# Nanobody edits against a DinB-like protein

Target, a DinB-like domain-containing protein from Bacteroidota: MNIKKVEQQTIDVISQWQSDLNNFSMEQLLQKPAENSWSIGQVYIHLWMAAKGFFFKNIQRIATNDEKVKNGGSKTFSGYAVYIFGTMPSIKIEMPTSVSVQPNQPESKEQLIARMEEVKTMVHQAAAILPSLNSNAKVKHPFLGYLSAAEWFRLCIMHFNHHIQQKQRIKNHFGF

Starting nanobody (VHH): EVQLVESGGGLVQAGGSLRLSCVASGITVETGQLAWYRQPPGNERDWVATILKSVTFYADSVKGRFTVSRDNAKNTLYLQMNSLEPEDTATYYCWDHNSKIWGQGTLVTVSS

This is the structural model for those sequences.
């Protein structure tokens, strides 16, 4: 994997989400197209939660030799498919323990801006240490199997890309 | 031969501060993957903080209160502990990832 290329691509995708964020009012960010659907604001919170609490948390575990780290192990069949195609097919894979739970609505536009900046900082920090990490040190993903730090790093851009269509559908629903 | 020697522990009141030192020999602190752990009385050794290159990681229980730093000229790792609570009472250990060597530990007691 070309770490600097993936880092820059990830920053570019997050920057696009930030650009769109600056064009929404708080009212627009909170509107839900249906009772059991997410608002655009909730999509932003979800992206932040998955990055901080799941993808980069597991990179931290590898860097700090957490007890969950295993030296070795393989991906599942679904895991191999995700990394071959470079796409994330379902919400289940994103945050396995919260599939049915809606993310919180954002408290403010400033909160969302700060959370996206936080994700960009985590991207840069992870990219800086990846070359020093043992590629055989892995943490288990419930559906994808054992993933290295580099593989956890790639999930961030895949996850942001996965939700672009959802953001666009919500925009189209309301006529933004 | 790798050696890690901690110092700076002692008795401090809640809300106080201490700075721990870990002097290394046989390894270079500047390029090392180094960590602080702590063992509360009667408990297992818990991870506290790790430094690798310019990136630091902290356990949630200490984030915002503890800071890891290095002095490359002295080949020394530091742990600055602020806003100490009785729950921070433990023997603190320096650990080198590559050699798997522990220091002897330094005792920190936080009184209420």
């Amino acid at each position: 994997m070309n770490i600097k290329k993936v880092e820059q691509q990830t920053i570019d995708v997050i920057s696009q989400w930030q650009s769109d964020l600056n064009n929404f009012s708080m009212e627009q960010l909170l509107q839900k197209p249906a009772e059991n659907s997410w608002s655009i604001g909730q999509v932003y919170i979800h992206l932040w939660m998955a990055a901080k609490g799941f993808f980069f948390k597991n990179i931290q575990r590898i860097a700090t030799n957490d007890e969950k780290v295993k030296n070795g192990g393989s991906k599942t069949f679904s895991g191999y498919a995700v990394y071959i195609f470079g796409t994330m097919p379902s919400i289940k894979i994103e945050m396995p323990t919260s599939v049915s739970v809606q993310p919180n609505q954002p408290e403010s536009k400033e909160q969302l801006i700060a959370r996206m900046e936080e994700v960009k900082t985590m991207v840069h920090q992870a990219a800086a240490i990846l070359p020093s990490l043992n590629s055989n040190a892995k943490v288990k993903h419930p559906f994808l199997g054992y993933l290295s730090a580099a593989e956890w790093f790639r999930l961030c851009i895949m996850h942001f890309n996965h939700h672009i269509q959802q953001k666009q559908r919500i925009k189209n629903h309301f006529g933004f | 031969e790798v050696q890690l020697v901690e110092s700076g522990g002692g008795l401090v009141q809640a809300g106080g501060s201490l700075r721990l030192s870990c002097v290394a020999s046989g390894i270079t602190v500047e390029t090392g993957q180094l960590a602080w752990y702590r063992q509360p009385p009667g408990n297992e050794r818990d991870w506290v903080a790790t430094i690798l290159k310019s990136v630091t990681f902290y356990a949630d229980s200490v984030k915002g209160r503890f800071t890891v730093s290095r002095d490359n000229a002295k080949n020394t790792l530091y742990l600055q502990m602020n806003s100490l609570e009785p729950e921070d009472t433990a023997t603190y250990y320096c650990w080198d990832h590559n050699s798997k060597i522990w220091g002897q530990g330094t005792l920190v007691t936080v009184s209420s």

Residues are numbered sequentially along each chain, not by an antibody scheme. The site joins two stretches of the target: helical Gln60, Ile62, Ala63 and Thr64 with loop residue Asn65, and helical Gln125, Ala128, Ile129 and Ser132 with loop residue Leu133.

Initially, the binder's CDR2 supplies most of the packing through Thr50, Leu52, Val55 and Phe57. Framework Trp47 rests on target Thr64, and Gln33 in CDR1 hydrogen-bonds to the target backbone. All structures and binding outcomes here are computed, and none has been checked by experiment. Edits are always to the binder, and each round is compared with the running best, at first the starting design.

## The three CDR loops

Round 1 makes Ser54Thr in CDR2, where the serine has no consistent contact with the target. Predicted affinity is lower, and the starting design stays. The variant cannot be docked with confidence. The contacts do not explain this, though a branched side chain may suit the loop less well.

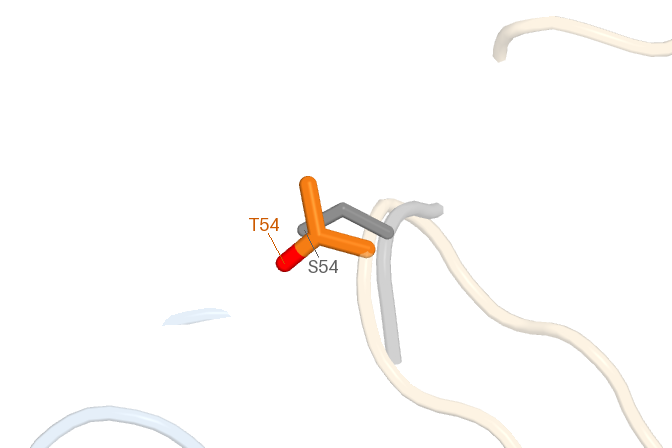
Ser54Thr, with no target residue near enough to draw; close-ups show the old side chain in gray, the new in orange and target residues in blue. The close-ups each come from a single predicted structure, whose polar contacts are dashed; the description keeps to bonds found in a majority of the models.

Round 2 pairs Gln33Phe with Phe57Ile. Gln33 hydrogen-bonds to the backbone of target Ala63, while Phe57 lies across target Gln60, Ala63, Thr64 and Ile129. The pair is predicted to impair binding and is dropped. No reliable binding mode emerges. One edit removes a polar group and the other a broad ring, and either could be responsible.

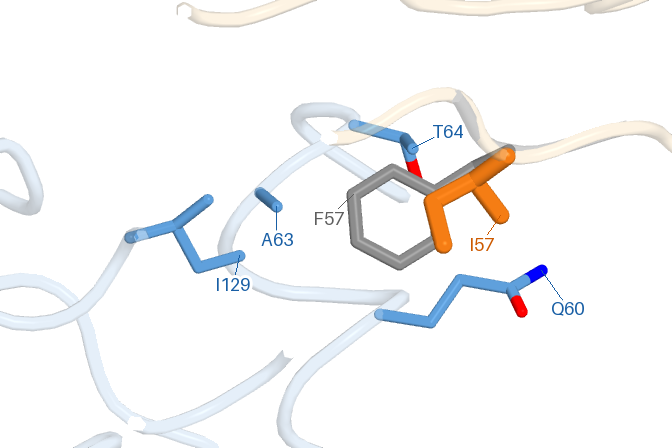
Phe57Ile, overlaid on the earlier pose, with target Gln60, Ala63, Thr64 and Ile129.

Round 3 combines Thr31Asn in CDR1 with His97Asn in CDR3, replacing two residues without steady target contacts. Predicted affinity is higher, and both edits enter the running best. Asn97 hydrogen-bonds to target Asn65, binder Lys53 now leans on target Ile129, and Asn31 makes no lasting contact. The new hydrogen bond is a plausible cause, but neither edit is tested alone.

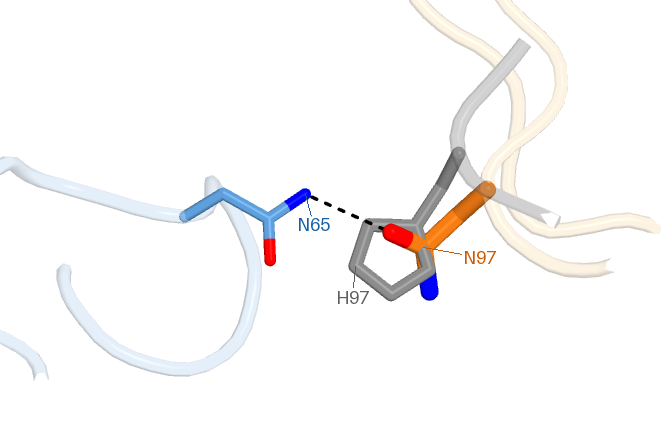
His97Asn with target Asn65.

## CDR2 and the helical surface

Round 4 introduces Lys53Ser at the residue lying against target Ile129. Predicted affinity falls sharply, so the lysine stays. The model finds no dependable placement for the variant. Serine probably lacks the reach of lysine's long, amine-tipped chain.

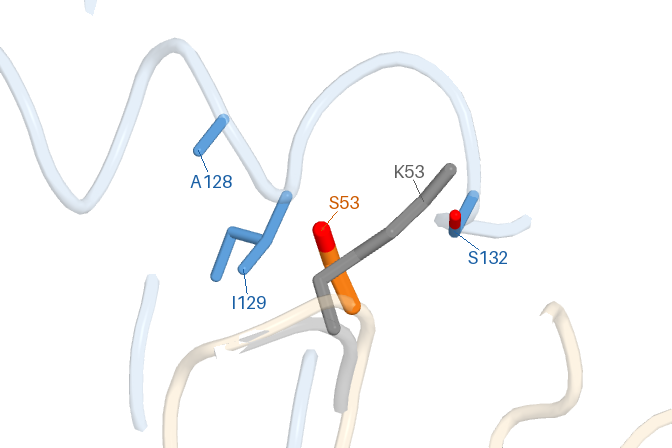
Lys53Ser with target Ala128, Ile129 and Ser132.

Round 5 makes Leu52Ile, where the leucine touches target Ile129 and Ser132. This is predicted to improve binding and is carried forward. Ile52 keeps Ile129 and trades Ser132 for Ala63. Binder Gln33 shifts its backbone hydrogen bond from Ala63 to Ser132, against which it also packs, and Lys53 leaves Ile129. Branching closer to the backbone may fit better between the two nonpolar target residues.

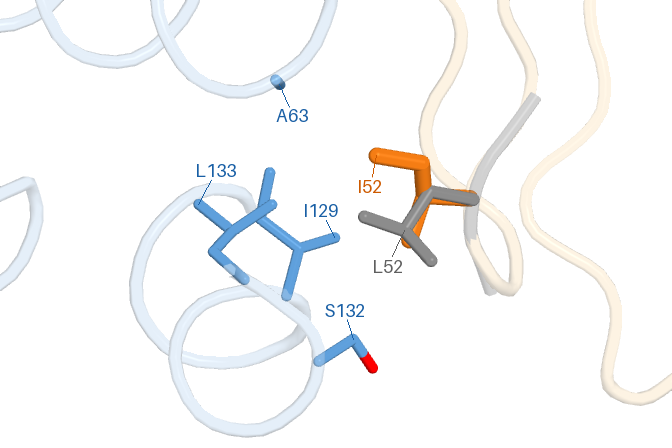
Leu52Ile with target Ala63, Ile129, Ser132 and Leu133.

Round 6 tries Phe57Leu on the ring covering target Gln60, Ala63, Thr64 and Ile129. Predicted affinity is much lower, and the edit is discarded. The complex has no trustworthy pose. Leucine is hydrophobic, but probably too small to span both helices as a flat ring does.

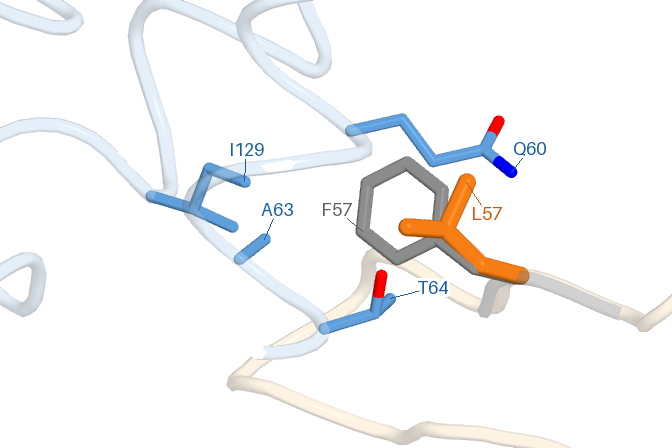
Phe57Leu, overlaid on the earlier pose, with target Gln60, Ala63, Thr64 and Ile129.

Round 7 puts Phe57Gln over the same four target residues. It is predicted to impair binding severely, and phenylalanine remains. Docking is again uncertain. A flexible amide likely makes a poor cover for the nonpolar surfaces of Ala63 and Ile129.

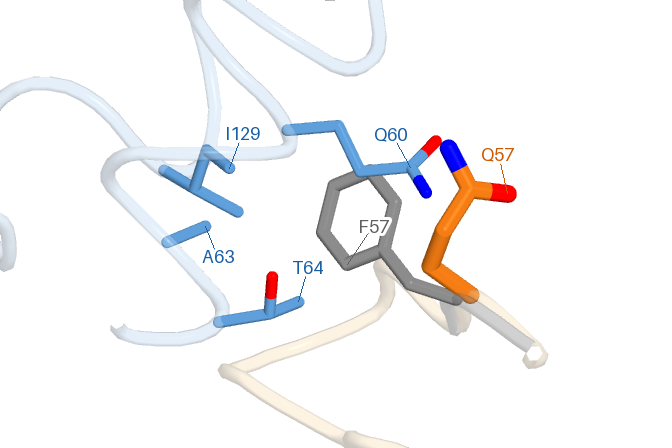
Phe57Gln, overlaid on the earlier pose, with target Gln60, Ala63, Thr64 and Ile129.

Round 8 tests Phe57Trp on that same patch. Predicted affinity is lower, leaving the running best unchanged. Tryptophan touches all four residues and costs less than leucine or glutamine, which suggests that an aromatic face matters. The contacts do not show why it trails phenylalanine, though its extra bulk may fit less neatly.

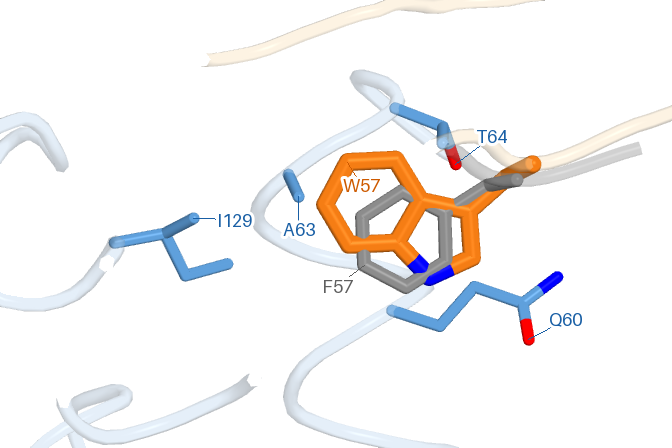
Phe57Trp with target Gln60, Ala63, Thr64 and Ile129.

Round 9 makes Ile52Tyr, where isoleucine sits against target Ala63 and Ile129. A large drop in predicted affinity follows, so Ile52 stays. No convincing pose is found. A space that accepts leucine and isoleucine may be too tight for a phenol ring.

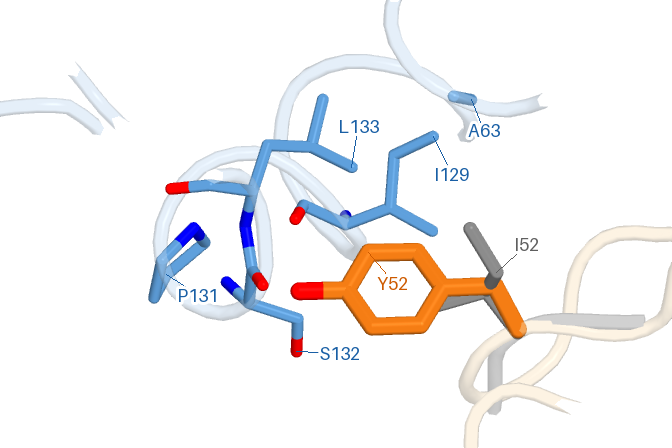
Ile52Tyr, overlaid on the earlier pose, with target Ala63, Ile129, Pro131, Ser132 and Leu133.

## The target's backbone and loop edges

Round 10 introduces Gln33Tyr. The glutamine currently rests on target Ser132 and hydrogen-bonds to its backbone. Predicted affinity is much higher, and this becomes the running best. Tyr33 hydrogen-bonds to the backbone of target Ala63 and packs against Ala63, Ser132 and Leu133. Binder Lys53 gains a hydrogen bond to the backbone of target Ala128, while binder Thr50 loses touch with target Thr64. A ring with a polar tip seems to let one residue tie both target stretches together.

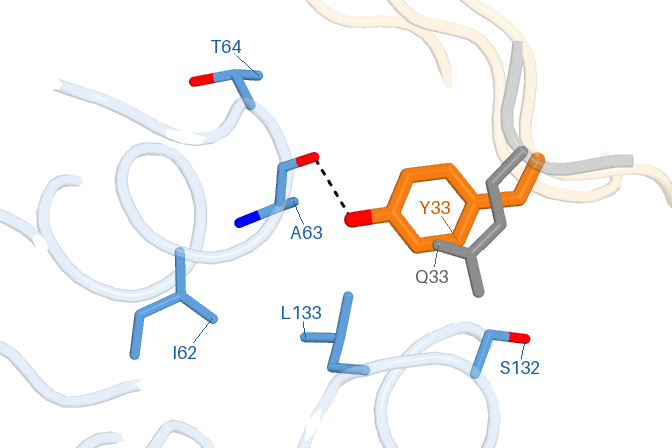
Gln33Tyr with target Ile62, Ala63, Thr64, Ser132 and Leu133.

Round 11 makes Lys53Met at the residue now bonded to the backbone of target Ala128. The edit is predicted to impair binding greatly and is set aside. The binder cannot be placed reliably. Methionine is long but has no amine, so, taken with the serine result, this position seems to need both reach and a hydrogen-bond donor or charge.

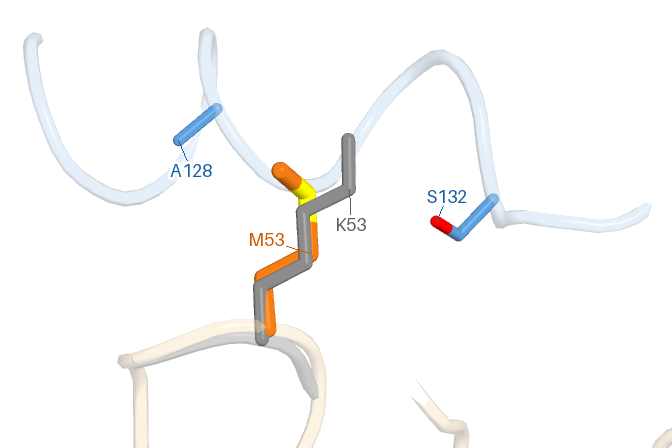
Lys53Met, overlaid on the earlier pose, with target Ala128 and Ser132.

Round 12 tries Asn97Ser, where the asparagine hydrogen-bonds to target Asn65. Predicted affinity drops steeply, and Asn97 is kept. The modelled pose is unreliable. Serine is polar but shorter, and probably cannot reproduce the amide's bond.

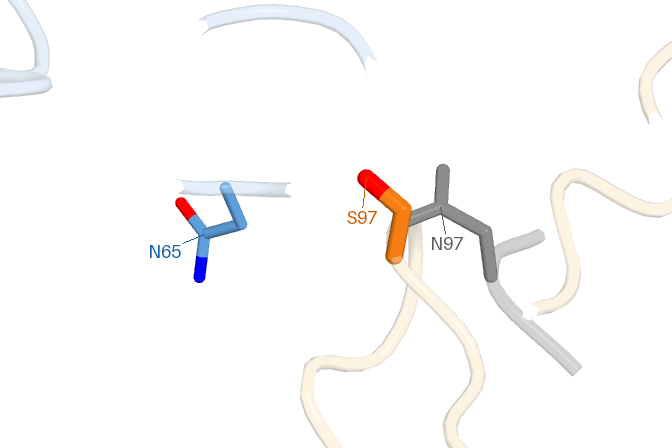
Asn97Ser with target Asn65.

Round 13 couples Tyr33Trp with Tyr58Ala. Tyr33 bonds to the backbone of target Ala63 and contacts Ala63, Ser132 and Leu133, while Tyr58 in CDR2 only grazes target Gln60. Predicted affinity is far lower, and neither edit is retained. Trp33 keeps the hydrogen bond and the packing on Ala63 and Leu133, but loses Ser132. Ala58 still just brushes Gln60, and Lys53 loses its bond to Ala128. The larger ring may shift the binder, or Tyr58 may support CDR2; this round cannot separate the two.

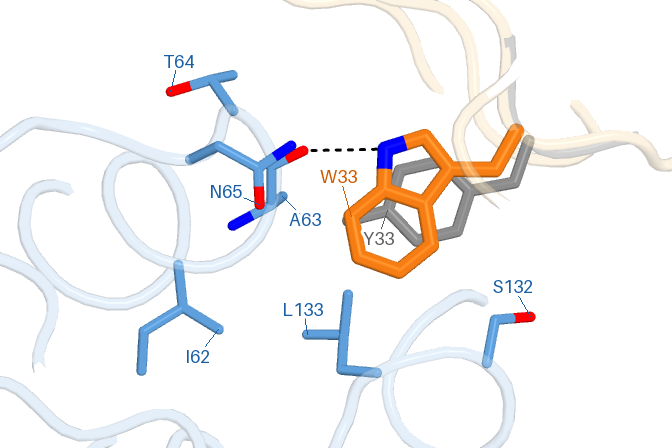
Tyr33Trp with target Ile62, Ala63, Thr64, Asn65, Ser132 and Leu133.

## The surface around Ile129 and Ala63

Round 14 makes Val55Arg in CDR2, where valine lies on target Gln125 and Ile129. Binding is predicted to be badly impaired, so valine stays. The variant has no well-defined pose. A long, charged side chain likely suits this close, partly hydrophobic contact poorly.

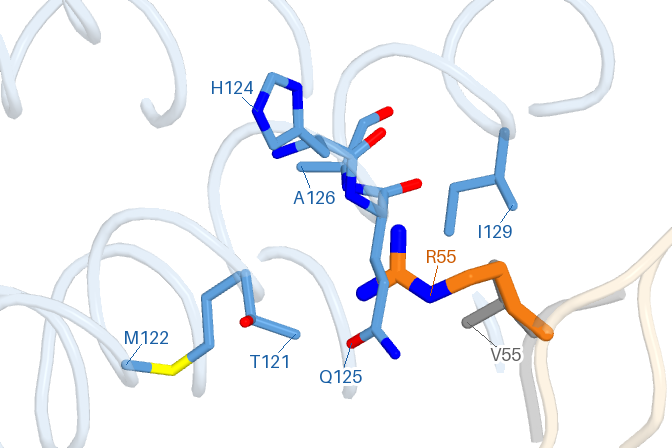
Val55Arg, overlaid on the earlier pose, with target Thr121, Met122, His124, Gln125, Ala126 and Ile129.

Round 15 applies Tyr33Asp to the ring that joins target Ala63 to Ser132 and Leu133. Predicted affinity is much lower, and the running best stands. Docking gives no clear answer. Aspartate offers little packing surface and, when charged, cannot donate a hydrogen bond to a backbone carbonyl, which may explain the loss.

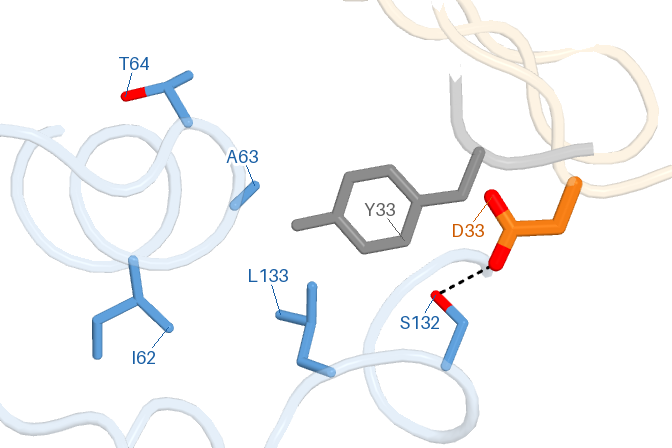
Tyr33Asp with target Ile62, Ala63, Thr64, Ser132 and Leu133.

Round 16 pairs Tyr33Leu with Phe57Arg. Both old rings touch target Ala63; Tyr33 also bonds to its backbone and reaches Ser132 and Leu133, while Phe57 covers Gln60, Thor64 and Ile129. Together the edits are predicted to impair binding heavily, and both are dropped. No credible complex results. Losing the hydroxyl, losing either ring or adding a charge could each contribute.

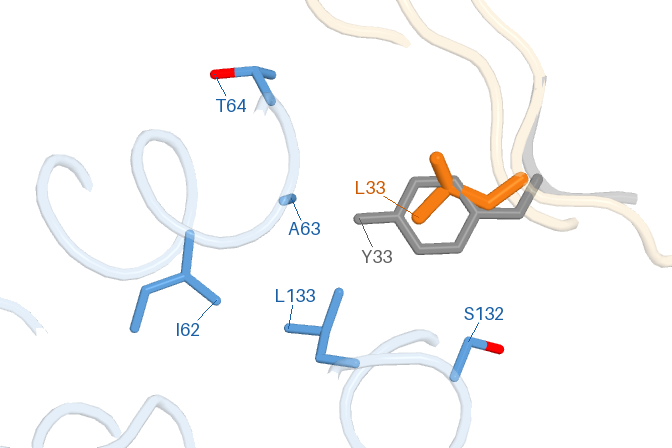
Tyr33Leu, overlaid on the earlier pose, with target Ile62, Ala63, Thr64, Ser132 and Leu133.

## The whole interface

The best design overall comes from round 10 and carries Thr31Asn, Gln33Tyr, Leu52Ile and His97Asn. Its interface is modelled with confidence, and its predicted affinity is much higher than that of the starting design.

Final nanobody: EVQLVESGGGLVQAGGSLRLSCVASGITVENGYLAWYRQPPGNERDWVATIIKSVTFYADSVKGRFTVSRDNAKNTLYLQMNSLEPEDTATYYCWDNNSKIWGQGTLVTVSS

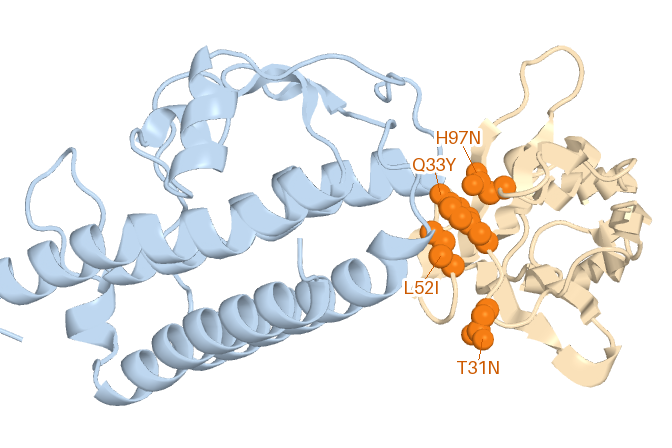
The final complex, with the target in pale blue, the binder in pale orange and side chains that differ from the start as orange spheres.

The predictions favor closely fitted hydrophobic packing around target Ala63 and Ile129. On the binder, that means a phenylalanine ring at 57 spanning both helices, compact isoleucine at 52 and small, nonpolar valine at 55. Trp47 also packs against target Thor64 but is never varied.

Around this core, the predictions favor three hydrogen-bonding residues on the binder: Tyr33, which adds ring packing to its bond with the Ala63 backbone; long, charged Lys53, bonded to the Ala128 backbone; and the amide of Asn97, paired with Asn65. They argue against a bulky ring at 52, arginine at 55, aspartate at 33, serine or methionine at 53, serine at 97, and smaller, polar or larger replacements at 57. Even threonine at 54, which replaces a residue with no steady contact, lowers predicted affinity.